The site on this target, a DUF2017 family protein from Schaalia, poses a problem of mixed chemistry. Its helices and loops set oily side chains beside charged ones and exposed backbone, so a binder must cover the former while satisfying the latter. Nothing here was tested at the bench: structures and effects on binding are all computed.

The target sequence is: MLGEFRRSVGGYTTSISSDLNHLLRRLMNETLGILDEPAPLSEIVVAVTEPELTRESPDSPTLSRLLPDMSEDNDTAMELRALTEDYLRAEKSDRIRCVLDQLEEISQAGTTKIFVHHEAVWEWLSALNDMRLVLAEELHIVTDDDAERVHQRAQRGDNSRETMMSVVYECVTWWQDSLLQAMQAGMK

The starting design, a 64-residue minibinder, is: MFRKIRKKKRKRSKSKSKISKLFRKARKFYLKMVDKKNLSELDFYILFNLEEQIKILAKLKKKK

Computed backbone of the complex, before any changes:
Amino acid sequence: MLGEFRRSVGGYTTSISSDLNHLLRRLMNETLGILDEPAPLSEIVVAVTEPELTRESPDSPTLSRLLPDMSEDNDTAMELRALTEDYLRAEKSDRIRCVLDQLEEISQAGTTKIFVHHEAVWEWLSALNDMRLVLAEELHIVTDDDAERVHQRAQRGDNSRETMMSVVYECVTWWQDSLLQAMQAGMK
Amino acid sequence: MFRKIRKKKRKRSKSKSKISKLFRKARKFYLKMVDKKNLSELDFYILFNLEEQIKILAKLKKKK
């Protein structure tokens, strides 16, 4: 289904099966839809012109995981959110789009091999991490016991949506780890 | 005239100091989360995002 990331000249090589590519692209498009929802204009304008202003956490559980609070103090967290959230959403959208475009390109070509240029490695790491958070919310993962439940569910081999999502979560998790390991081997 | 200049300088300095204070609070929170014992798998994904948010704050701090 997925090839291990391996170092190559100028970057890293991997592969993805057509079935998993299709599923992952669907999830990425859904995530882009959530990230691209406009913030209320009054909050954006006020935050830009008056840095003492605040923004509440998003109502969406998925956005809350993608855009976590940066402080235990609620007022501080709201001030930090007002300063950073729009920039962070835009950066996440750009990074996911970068990966999505590569996945669409190989799908159209009917191929499975991917080359990730060393200048795009951060985009790939960030996009995979965000997809893990989206999937973790979909699968209700909060604790390590939840992650173990999902691991066991991925082993069942039935066609249920929960089993399919569990498989994708496990695949993306392994895939990102393989990229990190390939990067570490190169640093030696 | 001098007081008007001083008052304007105080506003800019106060705004810059506030962003720097928020940056230090966010970085302190991140380091506390990194040092947490028994980090879950989910905690690592969240920590990755918090580092990204701190990088954005650092950019804003430089822009003043």

Each candidate changes the binder and is compared with the incumbent, the best design so far, which is initially the starting design.

Q: In the binder's first helix, Leu22 rests against target Glu79 and Leu80, and Phe29 against target Met70, Ser71 and Glu72. What follows from Leu22→Ile with Phe29→Asn?

A: The predicted effect is strongly negative. No reliable bound arrangement emerges, and the damage cannot be assigned to either change.

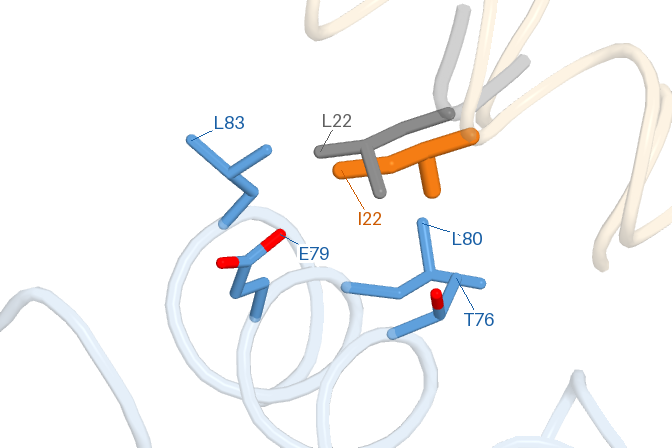
Leu22→Ile near target Glu79 and Leu80, with the old side chain gray, the new one orange and target residues blue. Throughout, dashed lines are the polar contacts of just the one model drawn; the description keeps to bonds found in a majority of the models.

Q: What does Phe29→Leu do alone, against that Met70–Glu72 loop?

A: It is computed to be unfavorable. Leucine reaches the same target residues, but a flat ring probably covers them better.

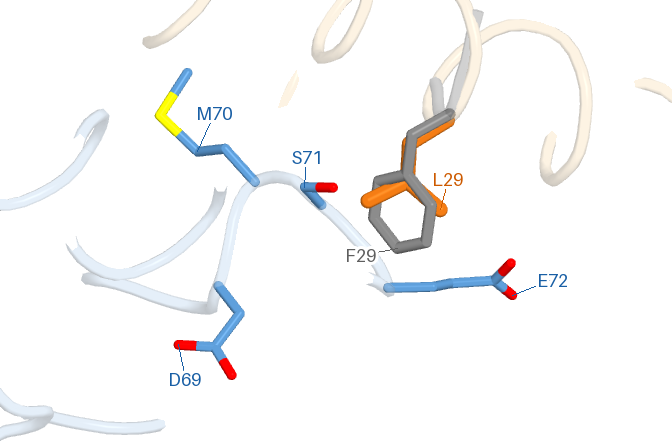
Phe29→Leu beside target Met70, Ser71 and Glu72.

Q: In the binder's second helix, Phe48 meets target Trp122, Leu125, Ser126 and Asn129, while Leu60 meets target Leu83. How does Phe48→Val with Leu60→Tyr fare?

A: The predicted effect is negative. Val48 reaches only Asn129, and Tyr60 hydrogen-bonds to the Leu83 backbone. Lost ring contacts are a plausible cause, though neither change is isolated.

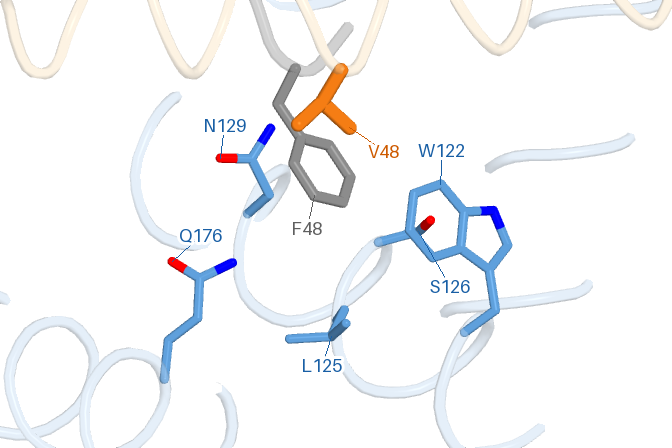
Phe48→Val near target Trp122, Leu125, Ser126 and Asn129.

Q: Also in that helix, binder Gln53 hydrogen-bonds to the target's Pro68 backbone and touches Pro68, Met70 and Leu88; binder Lys59 grazes target Glu91. What about Gln53→Ile with Lys59→Val?

A: The pair is computed to be neutral. Ile53 lies against Met70, Thr84 and Leu88, while Val59 has no lasting contact. Nonpolar packing may offset the lost hydrogen bond.

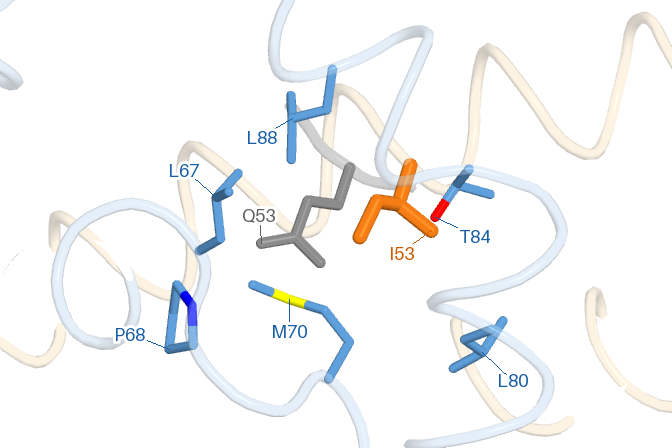
Gln53→Ile among target Pro68, Met70, Thr84 and Leu88.

Q: What happens with Gln53→Lys, at the same spot by target Pro68?

A: Here the predicted effect is sharply negative. The model finds no trustworthy placement, probably because a charge is costly to bury among these largely nonpolar neighbors.

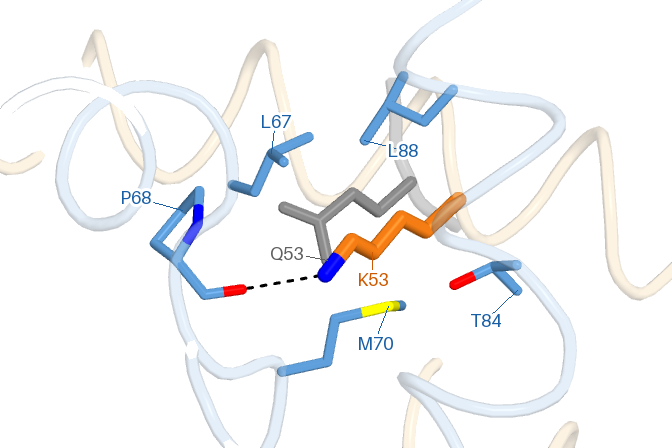
Gln53→Lys among target Pro68, Met70 and Leu88.

Q: Binder Ser40, in a loop, brushes target Val142 and Asp144. What if Ser40→Thr accompanies Gln53→Ile, beside target Pro68?

A: The predicted effect is negligible. The binder shifts, Thr40 makes no steady contact, and Ile53 again meets Met70, Thr84 and Leu88, suggesting that this position tolerates a nonpolar side chain.

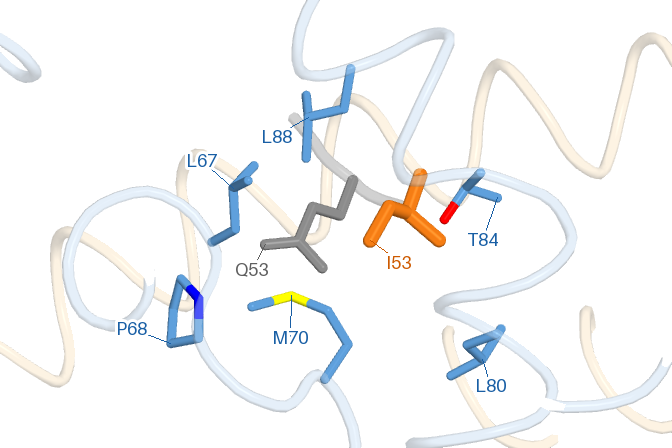
Gln53→Ile near target Met70, Thr84 and Leu88.

Q: Binder Lys18, in the first helix, only skims target Glu79. What does Lys18→Asn do?

A: It is computed to make little difference. Asn18 has no stable partner, but there was apparently little to lose.

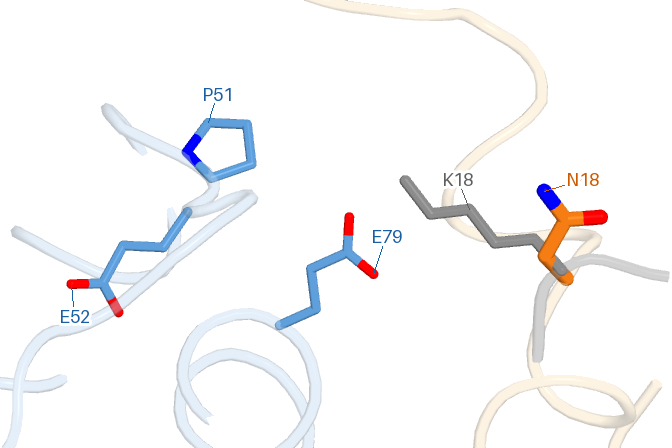
Lys18→Asn with target Pro51, Glu52 and Glu79.

Q: How does Leu22→Asn fare, where the leucine contacts target Glu79 and Leu80?

A: The change is computed to be highly unfavorable. No convincing complex forms; a small polar amide is presumably a poor cover for Leu80.

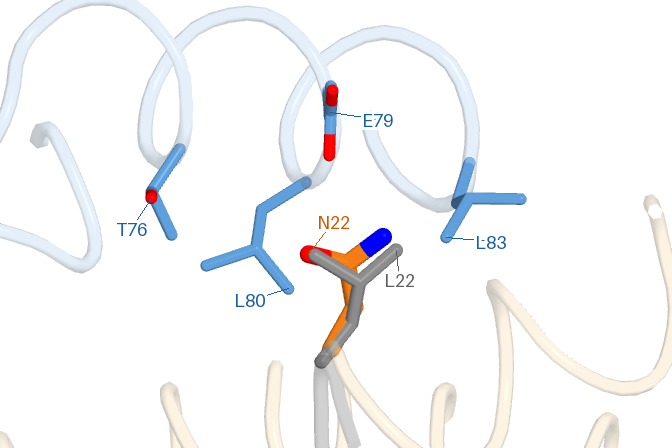
Leu22→Asn beside target Glu79 and Leu80.

Q: Binder Ser15, in the first helix, has no consistent target contact. What comes of Ser15→Met?

A: The predicted effect is neutral. Methionine finds no steady partner either, so this position probably lies outside the interface.

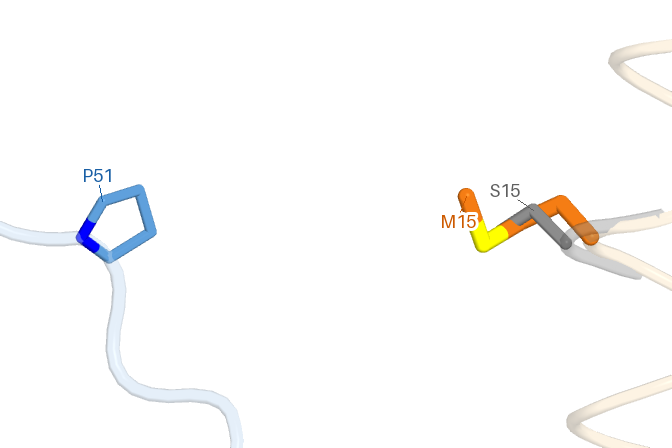
Ser15→Met with target Pro51.

Q: What about Lys18→Ala, given the lysine's faint contact with target Glu79?

A: This is computed to be neutral too. Alanine makes no lasting contact, again suggesting that Lys18 contributes little in the starting design.

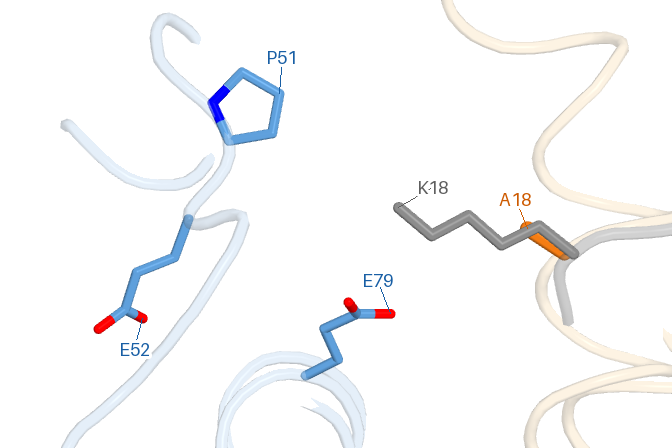
Lys18→Ala with target Pro51, Glu52 and Glu79.

Q: What does Phe29→Tyr do, where the ring lies along target Met70, Ser71 and Glu72?

A: The predicted effect is positive, and this candidate becomes the incumbent. Tyrosine keeps the same partners, while binder Gln53, Leu57 and Leu60 gain contacts with target Leu67, Leu83 and Thr84, respectively. The binder may seat better, but no hydrogen bond from the new hydroxyl appears to explain it.

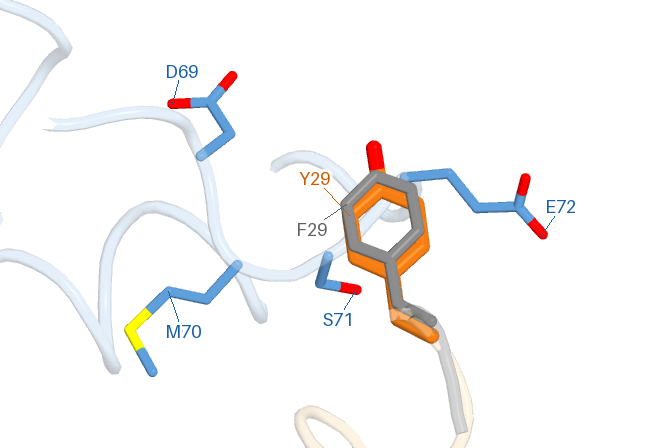
Phe29→Tyr beside target Met70, Ser71 and Glu72.

Q: Binder Tyr29 now covers that loop, and Ile54, in the second helix, just reaches target Met70. How does Tyr29→Leu with Ile54→Leu compare?

A: The pair is computed to be very unfavorable. Both leucines keep their predecessors' partners, but binder Ile46 and Asn49 lose their packing against target Pro68. This fits the earlier preference for a ring at position 29, although Leu54 may share the blame.

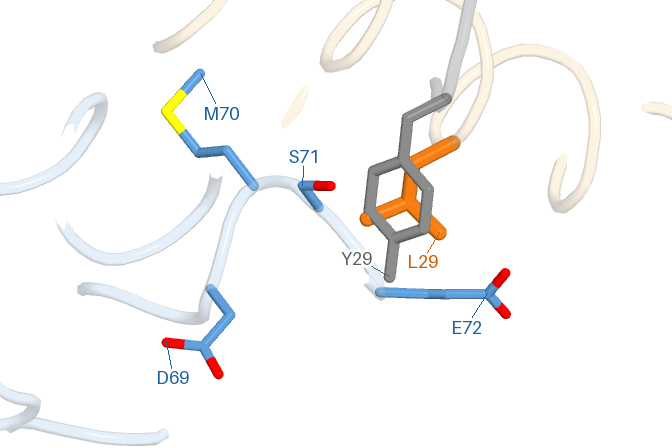
Tyr29→Leu beside target Met70, Ser71 and Glu72.

Q: What follows from Phe48→Met, where the ring spans target Trp122, Leu125, Ser126 and Asn129?

A: A large negative effect is predicted. Methionine retains Leu125 and Asn129 but loses Trp122 and Ser126. As with valine, a nonpolar chain seems unable to replace the broad aromatic face.

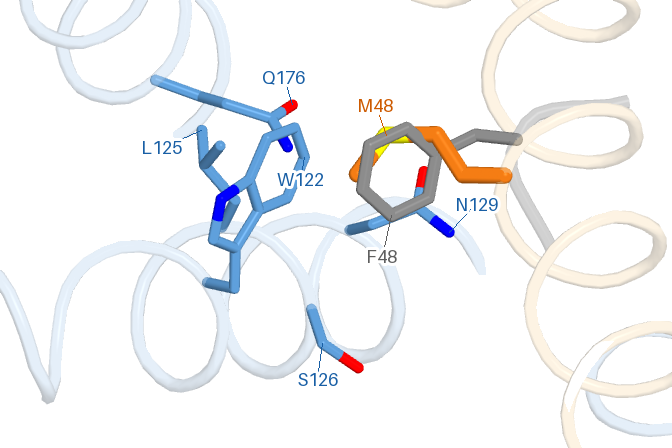
Phe48→Met near target Trp122, Leu125, Ser126 and Asn129.

Q: In the incumbent, binder Lys18 forms a salt bridge with target Glu79. What does Lys18→Tyr do?

A: It is computed to be unfavorable. Tyrosine touches and hydrogen-bonds to Glu79, but the charge pair is gone, as are binder Asn49's hydrogen bonds to target Asn129 and Asp130. Since asparagine and alanine were tolerated earlier, the cost may come from the bulky ring, or from a bridge that matters only in this incumbent.

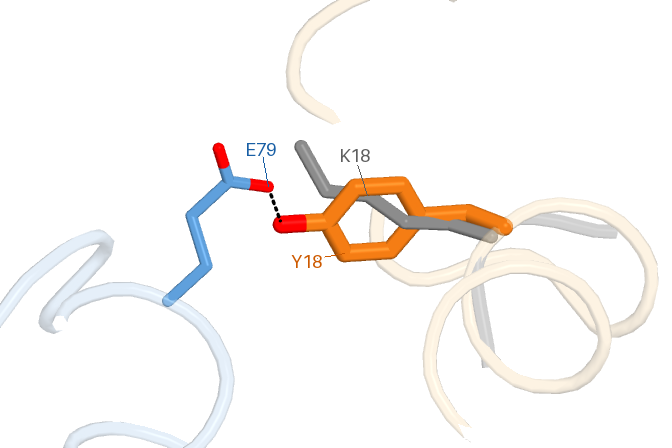
Lys18→Tyr beside target Glu79.

Q: Early in the second helix, binder Leu42 contacts target Arg65 and Val142. Binder Tyr45 lies against target Arg132 and Leu133, with a hydrogen bond to Arg132 and a backbone hydrogen bond with Asn129. What about Leu42→Val with Tyr45→Met?

A: The pair is computed to be favorable and is carried forward. Val42 meets Ile141, while Met45 keeps the backbone bond and nestles against Asn129, Arg132 and Leu133. Binder Ser40 gains a hydrogen bond to the target's Val142 backbone, and binder Glu41 one to target Tyr169. Slimmer side chains may let this end settle closer, but neither change can be credited alone.

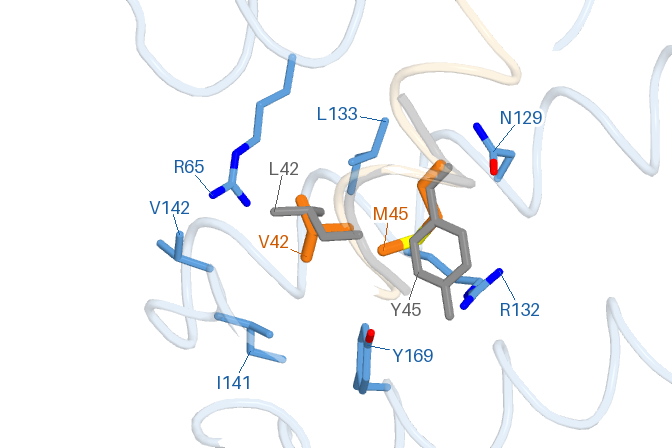
Leu42→Val and Tyr45→Met among target Asn129, Arg132, Leu133 and Ile141.

The best design overall carries Phe29→Tyr, Leu42→Val and Tyr45→Met. Its interface is modelled with confidence, and its predicted advantage over the start is large.

Its sequence is: MFRKIRKKKRKRSKSKSKISKLFRKARKYYLKMVDKKNLSEVDFMILFNLEEQIKILAKLKKKK

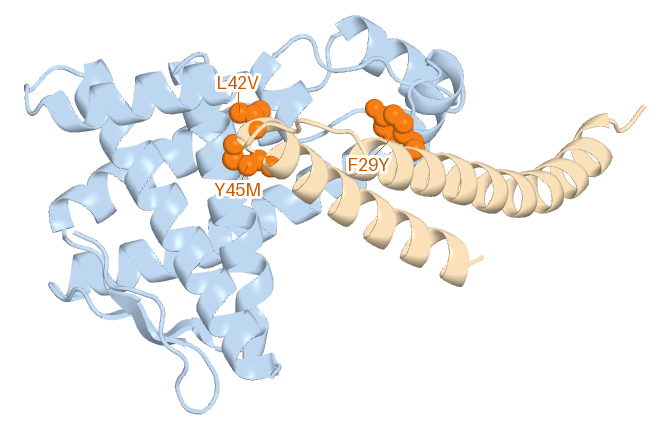
The final complex, with the target pale blue, the binder pale orange and side chains that differ from the start as orange spheres.

For this target, the predictions favor aromatic rings at two binder positions: tyrosine at 29, along the target's Met70–Glu72 loop, and phenylalanine at 48, against target Trp122 and Leu125. They also favor leucine at 22 by target Leu80, uncharged glutamine or isoleucine at 53 by target Met70 and Leu88, and valine at 42 paired with methionine at 45.

The modelled interface also includes salt bridges from binder Lys32, Glu41 and Glu52 to target Glu72, Arg132 and Arg95, respectively, plus hydrogen bonds from binder Asn49, though these positions were never varied. The predictions argue against losing either ring, and against asparagine at 22, lysine at 53 or tyrosine at 18.